Design review of a minibinder against heat shock protein C

The target is heat shock protein C from Gammaproteobacteria, and the sequence used may be one domain of it. Its binding site combines strands and neighboring loops, with hydrophobic side chains set among charged ones.

Target sequence: MDSIQHWEPFVHDGVSYDLGHLDTHEVVFQKEGDPISFVVTYGLHCFTKDDTQHNIPLKYADGRESQFICMERYEASKQLRSMLEKLDGATVYLTQGESFFTLDVLNNESGAVEPFKICMAIFRENRVLRIHVTSAFFARLGEGSPGVPINKKGFSIFKVAVDTQKKPKGQCPKEVRNRPKT

Starting binder, a three-helix protein of 69 residues: MIVEEVLKFLEENFGFETPEQRLKRLKLFAEVYQKRSERYAKKGDKKKAEKEYSYYLGFQYVYEYYKNQ

The two are predicted to dock like this:
């Protein structure tokens, strides 16, 4: 099953908003020995949210679901490629079926440093390691779903890669696994 | 109560943080909500400004409590 590899722009009030920064790319990390590479894909929730109060009453459909455009997520998503390149210096935390890491990022709209949470699925597909970014957003009280217990032990991306290579096929996320085909 | 919401939010999203990191997190969030309240007030949205200000007070209260431990 394939993720969307190219995101078509959306149009609102005659303005076209490009999404090419969410197109598929590779990241490569080197510690010692052979480099470790991942194919990175981005999901719909990197620029949408289930709430119209984020200023555009416009939905985007990816063929599996439809969600409202969130301009805050859209603008923040422009930094995701560079943030993923910093993953070799970050701590990855595991939750129910997903992983995440956070960065403290200046939010230009608030003028404050806010934690930015990148939620992702890390899995193996046809001997290729993949990162599928399911969502990325500023963590705030009163927003998002109720939390689930967090394994407080963090892992390096290198440990996650080794462990992921040991897992059976078919461990990919539902969002990636069940994409409609034309 | 807002204090309970703040503590639950921190555990659910930042439960991996040490007590020192949590204190810094509380201060950062207090600043976030203070600035958000000011922004809504400038837009004339008093209801949202008051809501954001109550979150600011919650984070600031919890910050002061832990700072003084």
């Amino acid at each position: 099953m394939d993720s969307i590899q190219h995101w078509e722009p959306f149009v609102h009030d005659g303005v076209s908003y490009d999404l090419g920064h969410l197109d598929t790319h590779e990241v490569v990390f080197q510690k010692e020995g052979d480099p470790i590479s991942f194919v990175v894909t981005y999901g719909l929730h990197c620029f949408t949210k289930d709430d119209t109060q984020h200023n555009i009453p416009l939905k985007y459909a990816d063929g599996r679901e439809s969600q409202f455009i969130c301009m805050e997520r859209y603008e923040a998503s422009k930094q995701l490629r560079s943030m993923l390149e910093k993953l070799d210096g970050a701590t990855v935390y595991l939750t129910q079926g997903e992983s995440f890491f956070t960065l403290d990022v200046l939010n230009n709209e608030s003028g404050a440093v806010e934690p930015f949470k990148i939620c992702m699925a890390i899995f193996r597909e046809n001997r290729v390691l993949r990162i599928h970014v399911t969502s990325a957003f500023f963590a705030r009280l009163g927003e998002g779903s109720p939390g689930v217990p967090i394994n407080k032990k963090g892992f390096s991306i290198f440990k996650v890669a080794v462990d992921t290579q040991k897992k059976p096929k078919g461990q990919c996320p539902k969002e990636v696994r069940n994409r409609p085909k034309t | 109560m807002i204090v309970e919401e703040v503590l639950k939010f921190l555990e659910e999203n930042f439960g991996f943080e040490t007590p020192e990191q949590r204190l810094k997190r509380l201060k950062l969030f207090a600043e976030v909500y203070q600035k958000r309240s000011e922004r809504y007030a400038k837009k004339g949205d008093k209801k949202k400004a008051e809501k954001e200000y109550s979150y600011y007070l919650g984070f600031q209260y919890v910050y002061e409590y832990y700072k003084n431990q």

Every residue numbered 93 or higher here belongs to the target, and the rest belong to the binder. At the start, the binder's Phe9, Tyr55 and Phe59 gather around target Leu141, Phe14 and Phe29 lie against Pro115 and Ala139, and Phe16 reaches Tyr93, Phe100 and Lys152. Salt bridges include Glu11 to Lys152 and Arg25 to Asp104.

All structures and changes in binding are computed predictions, and none has been checked by experiment. Each design is made from, and compared with, the best one so far, called the template.

1. In this binder, E5V, F9H and Y33F together are predicted to reduce binding sharply. In the template, Phe9 in helix 1 rests against target Ala139, Arg140 and Leu141, Glu5 grazes Leu141, and Tyr33 in helix 2 hydrogen-bonds to the Leu141 backbone. The variant cannot be placed reliably on the target. A more polar ring at 9 and a missing hydroxyl at 33 may both loosen the hold on this loop.

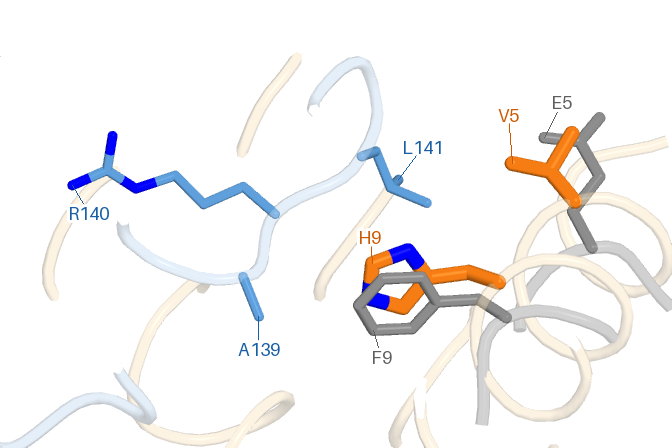
F9H and E5V are shown near target Ala139, Arg140 and Leu141, with old side chains gray, new ones orange and target residues blue. Throughout, dashed lines are the polar contacts of just the one model drawn; the text counts only contacts that most of the models share.

2. F9K, F16M and R39K are modelled as strongly unfavorable for binding. They remove the ring beside target Leu141 and the loop ring beside Tyr93 and Phe100, while Arg39 in helix 2 has only a glancing contact with Glu109 to lose. No dependable bound structure emerges, so blaming the lost rings is an inference.

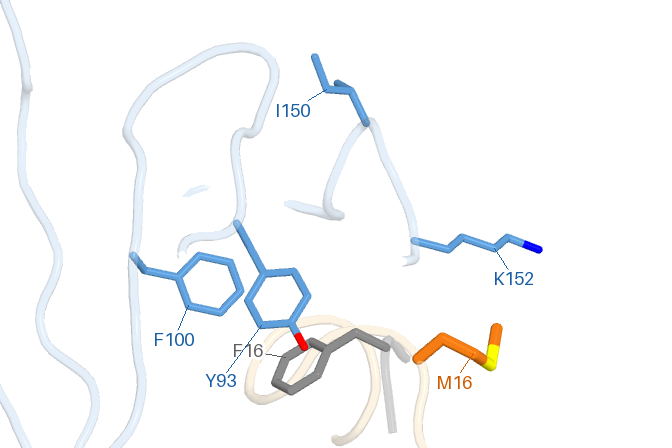
F16M is shown with target Tyr93, Phe100, Ile150 and Lys152.

3. With F16Y, predicted binding improves, and this design becomes the template. Tyr16 meets the same target residues as phenylalanine: Tyr93, Phe100 and Lys152. A ring with a polar tip may suit this partly aromatic, partly charged patch, but the contacts do not explain the gain.

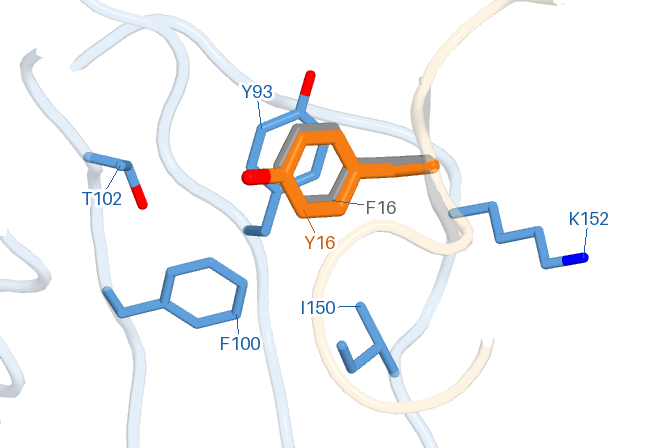
F16Y is shown among target Tyr93, Phe100, Thr102 and Lys152.

4. The G15D, K35V variant is set against the template, and its predicted binding is far inferior. Asp15 in the loop gains a salt bridge to target Lys152. In helix 2, however, Lys35 gives up its contact with Ala112 and its hydrogen bond to the Gly111 backbone, and valine only brushes Ser110. The cost could lie there, or in the loss of glycine's flexibility.

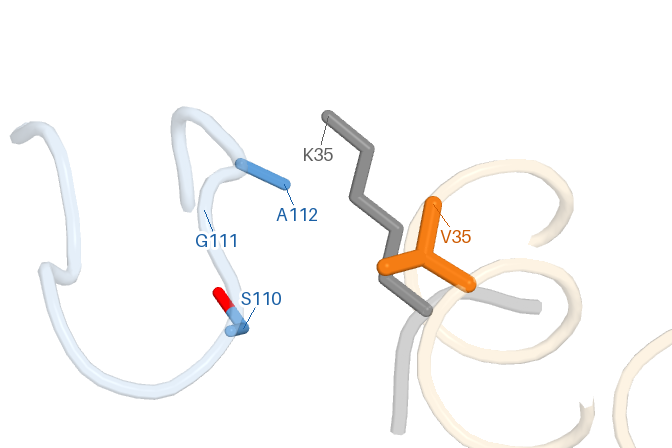
K35V is shown beside target Ser110, Gly111 and Ala112.

5. In this binder, Y16F, F29R and R39E greatly reduce predicted binding. The first undoes the earlier gain, the second puts a charge where Phe29 in helix 2 covers target Pro115 and Ala139, and the third places an acid where the template's Arg39 forms a salt bridge with Glu109. Each could contribute, but the variant's position is too uncertain to show new contacts.

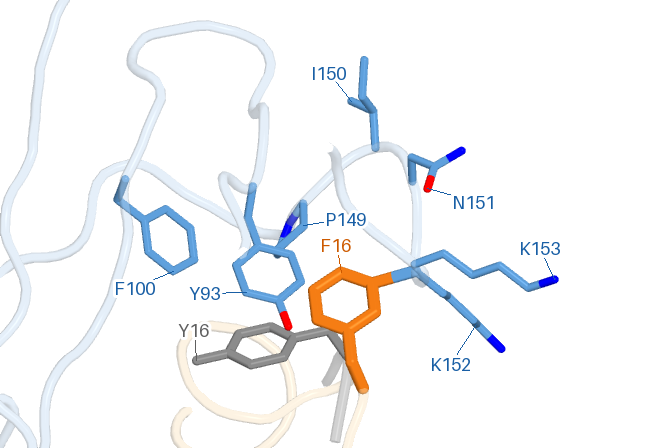
Y16F is shown with target Tyr93, Phe100 and the stretch from Pro149 to Lys153.

6. F29L, Y33H and R39Y have essentially no net effect on computed binding, and the template stays. Leu29 keeps target Pro115 but loses Ala139, and His33 loses the hydrogen bond to Leu141. Tyr39 still touches and hydrogen-bonds to Glu109, without the salt bridge. These lost interactions appear dispensable, unless the mutations offset one another.

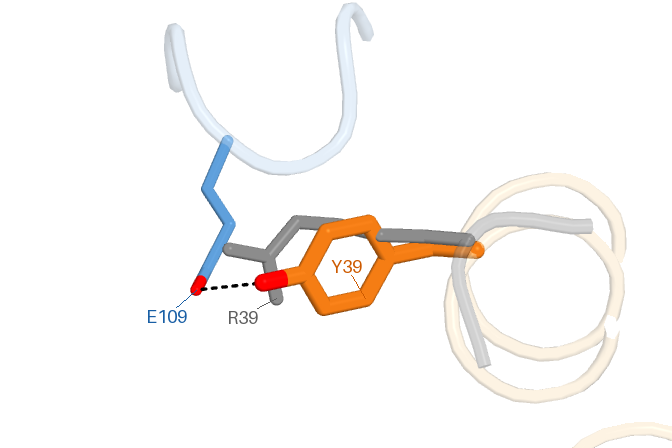
R39Y is shown next to target Glu109.

7. With Y16W, modelled binding weakens. Tryptophan retains target Tyr93, Phe100 and Lys152 and adds Pro149, so lost contacts are not the explanation. The larger ring may simply fit less comfortably, and Tyr16 is kept.

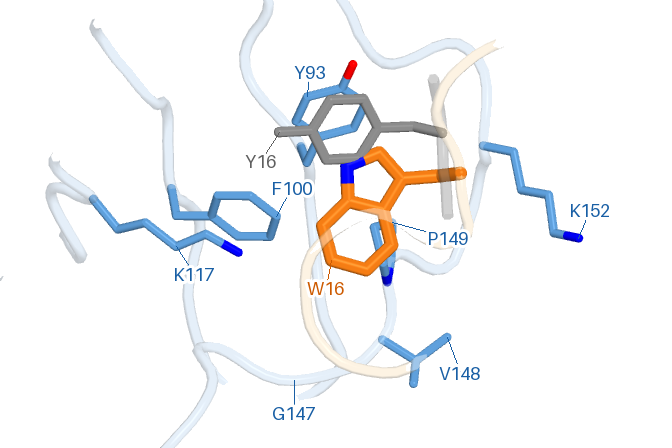
Y16W is shown among target Tyr93, Phe100, Pro149 and Lys152.

8. The F9M variant, compared with the template, is predicted to bind far more weakly. Methionine still reaches target Arg140 and Leu141 but no longer Ala139. New contacts elsewhere, from Asn13 to Lys117 and Arg39 to Ser110, do not compensate. This lone mutation suggests that the target loop prefers a broad, rigid ring to a flexible hydrophobic chain, which also fits designs 1 and 2.

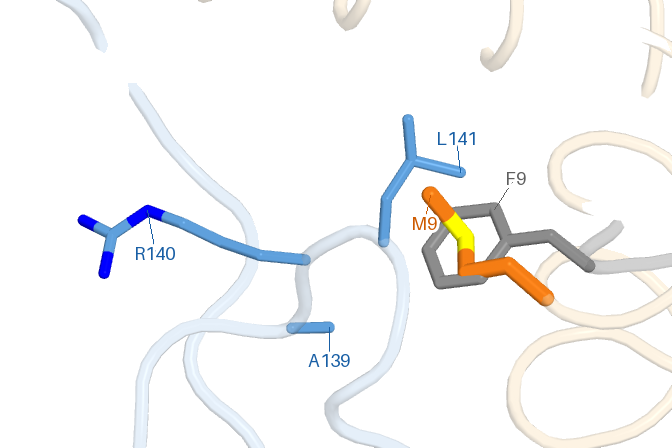
F9M is shown against target Ala139, Arg140 and Leu141.

9. In this binder, V32S and Y55I boost predicted binding, and both enter the template. In helix 2, Ser32 keeps valine's contact with target Glu114 and drops Ala112, while nearby Phe29 loses Ala139. In helix 3, Ile55 sits against Leu141 as tyrosine does. A small polar residue may suit the acidic Glu114, and an aliphatic one the leucine, but neither mutation can be credited alone.

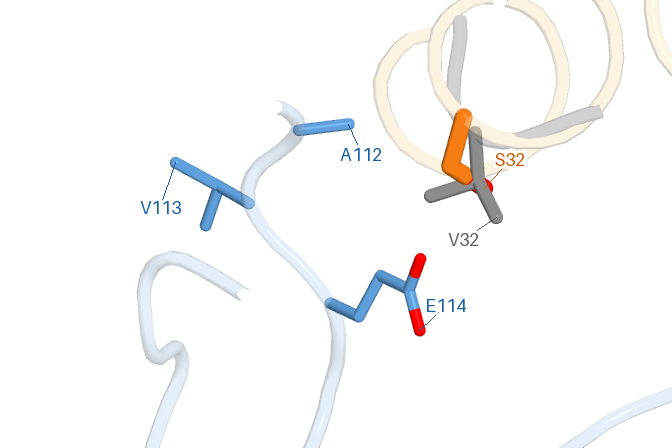
V32S is shown beside target Ala112, Val113 and Glu114.

10. The pair Y33F and K35Y is computed to be highly unfavorable. Lacking the hydroxyl that bonds to target Leu141, Phe33 makes no lasting contact. Tyr35 stays on Ala112 but loses the hydrogen bond to Gly111, and contacts shift around helix 1 and the loop. Design 6 tolerates losing the first bond, so the damage may come from losing both or from replacing Lys35.

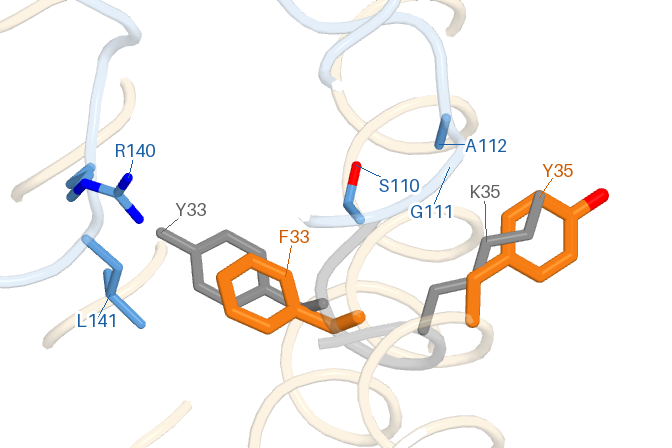
K35Y and Y33F are shown with target Gly111, Ala112, Arg140 and Leu141.

11. With F29Q and Y65I, predicted binding holds steady, and the template is unchanged. Glutamine lies against target Pro115 as phenylalanine does, suggesting that no ring is needed there. Position 65 in helix 3 has no stable contact in either form. Ser32 loses Glu114 and Lys35 loses its bond to Gly111, so that bond alone seems not to be essential.

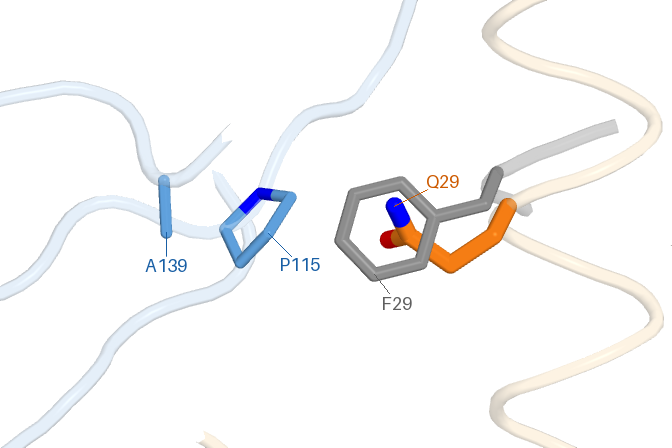
F29Q is shown near target Pro115 and Ala139.

12. The E11K, E12R variant is set against the template, and its modelled binding is much poorer. Reversing these helix 1 charges breaks the salt bridge from Glu11 to target Lys152. Both new side chains settle on Val148, and Arg12 hydrogen-bonds to Lys117 and Pro146, while Tyr16 leaves Tyr93, Phe100 and Ile150. Added positive charge near the target's lysines is a plausible cause.

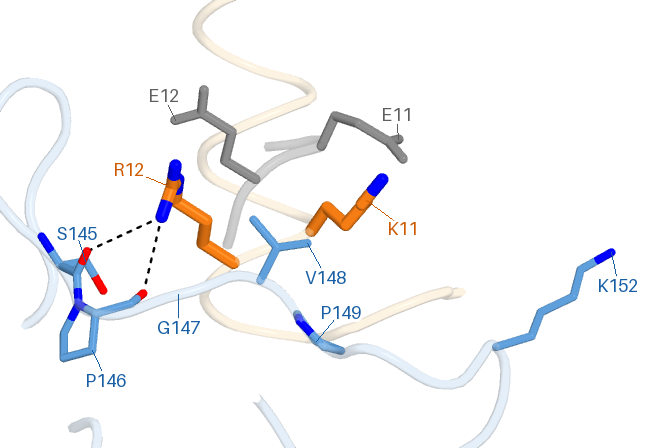
E12R and E11K are shown along target Ser145 to Pro149, with Lys152.

13. In this binder, E11S, Y16K and I55F are expected to reduce binding severely. Ser11 cannot form the salt bridge to target Lys152. Lys16 loses Tyr93, Phe100 and Ile150, keeping only the like-charged Lys152. Phe55 still meets Leu141, so the first two mutations are the likelier culprits, though none is isolated.

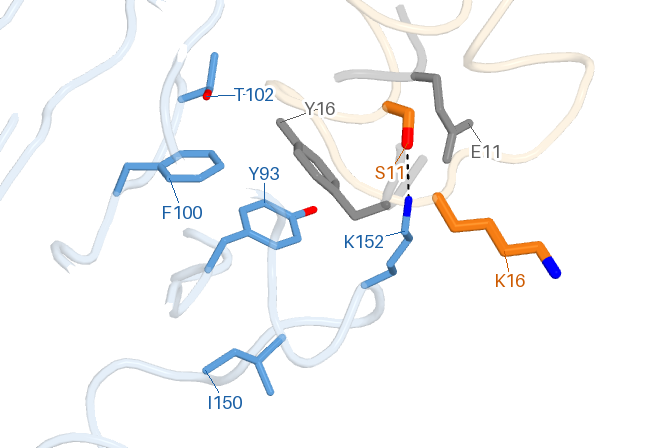
Y16K and E11S are shown with target Tyr93, Phe100, Ile150 and Lys152.

14. E5F, V6L and L28R together are predicted to be very unfavorable. In helix 1, Phe5 finds no stable partner, while Leu6 makes fuller contact with target Leu141. In helix 2, Arg28 trades leucine's hydrophobic contact with Val113 for a salt bridge to Asp104. That trade may be a poor one, although Glu11 also loses Lys152, Glu12 loses Gly147 and Tyr16 loses Ile150.

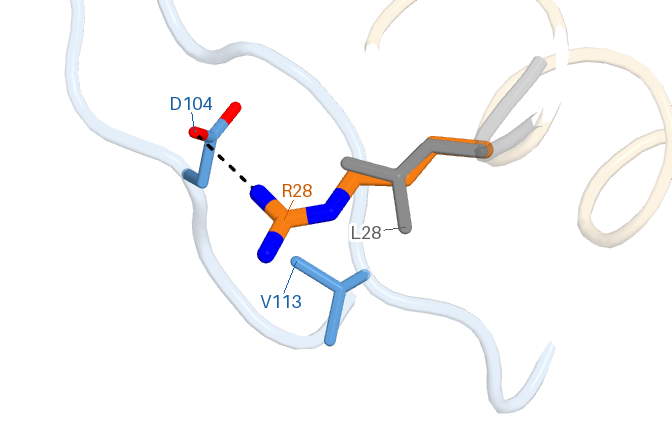
L28R is shown with target Asp104 and Val113.

15. With L7A and R39F, computed binding stays about level, and neither is adopted here. Position 7 in helix 1 has no persistent target contact before or after. Arg39 hydrogen-bonds to the backbone of target Glu109 and Ser110, whereas Phe39 lies against both residues. The ring's packing may make up for the lost bonds.

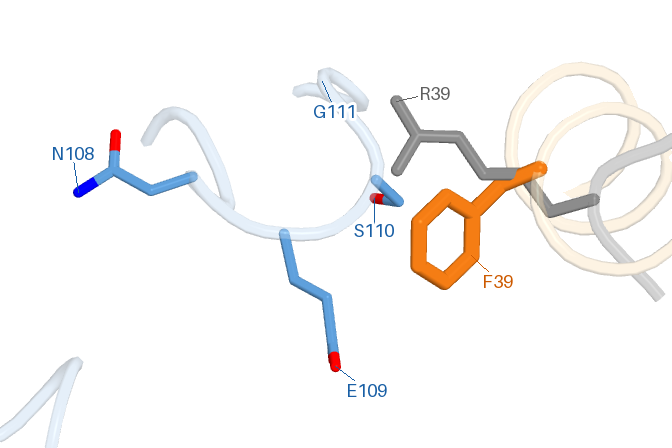
R39F is shown beside target Asn108, Glu109, Ser110 and Gly111.

16. The F29Q, R39F, Y56S variant is set against the template, and its predicted binding is superior, making it the new template. Gln29 keeps target Pro115, Phe39 covers Glu109 and Ser110, and position 56 in helix 3 has no steady contact either way. Helix 1 engages differently: the backbones of Glu12 and Asn13 bond to Lys117 and Thr102 respectively, and Phe14 meets Thr102. Meanwhile Glu12 leaves Gly147, and Tyr16 leaves Tyr93 and Phe100. F29Q and R39F each appear in a neutral design, so the gain may reflect their combination or an indirect effect of Y56S.

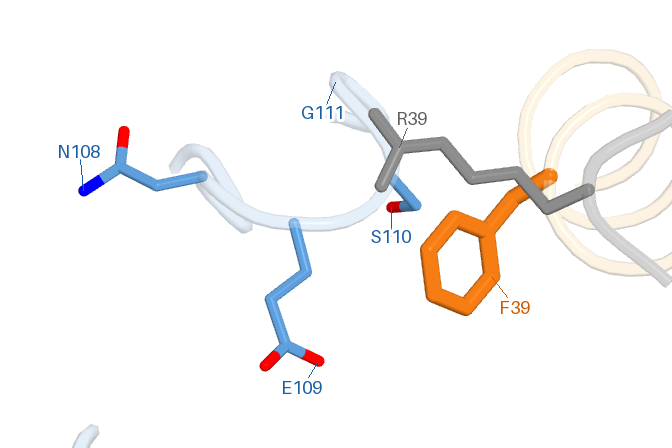
R39F is shown against the target stretch from Asn108 to Gly111.

17. In this binder, N13D and L28I reduce predicted binding. Asp13 in helix 1 keeps the backbone bond to target Thr102, turns the hydrogen bond with Lys117 into a salt bridge and adds Ala139. Ile28, however, only skims Val113 and Asp104, and Lys35 loses contact with Gly111. As in design 14, a new salt bridge may not repay looser packing on Val113, but the two mutations are not tested separately.

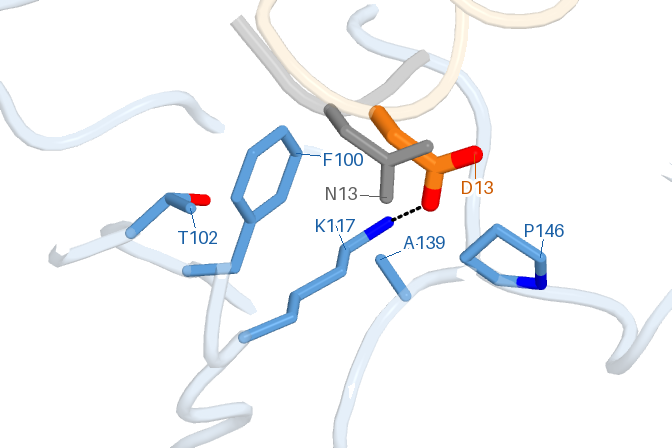
N13D is shown with target Thr102, Lys117 and Ala139.

The best design overall is design 16, which carries F16Y, F29Q, V32S, R39F, Y55I and Y56S. It is predicted to bind far better than the starting binder, and its interface is modelled with confidence.

Final sequence: MIVEEVLKFLEENFGYETPEQRLKRLKLQAESYQKRSEFYAKKGDKKKAEKEYSISLGFQYVYEYYKNQ

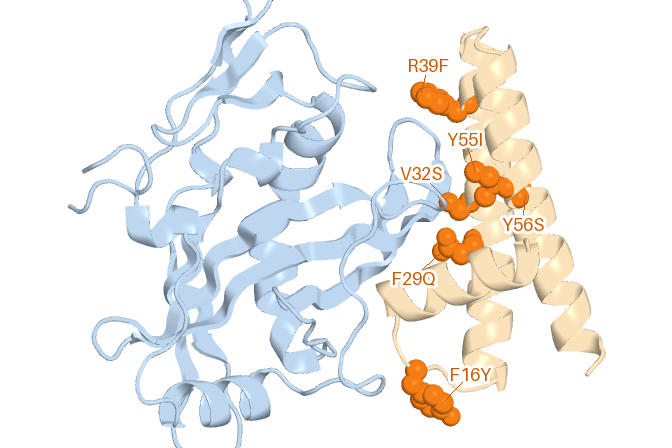
The whole final complex is shown with the target pale blue, the binder pale orange and side chains that differ from the start as orange spheres.

The predictions favor a binder that surrounds target Leu141 with hydrophobic side chains. Phe9 has the clearest support, and Ile55, Phe59 and the hydrogen-bonding Tyr33 complete the group. At loop position 16, tyrosine is preferred to phenylalanine or tryptophan, although those comparisons precede its shift to Lys152 and Lys153 in the final model. In helix 1, residues 12 to 14 make backbone hydrogen bonds to Lys117, Thr102 and Tyr93, and an acidic pair at 11 and 12 fares much better than a basic one.

Along helix 2, the favored arrangement has Leu28 on target Val113, a small polar Ser32 bonded to the Val113 backbone, and the long Lys35 side chain across Gly111 and Ala112. Arg25 and Arg36 form salt bridges with Asp104 and Glu114, though neither is tested by mutation. Positions 29 and 39 are more tolerant, with glutamine on Pro115 and phenylalanine on Glu109 and Ser110 serving in the best design.

The predictions argue against removing the ring at 9 or enlarging the one at 16. With less certainty, because the mutations come in groups, they also disfavor positive charge at 11, 12, 16 or 29, an acid at 39, and replacement of Leu28 or Lys35. Designs that gain a salt bridge while giving up existing packing are repeatedly predicted to bind this target less well.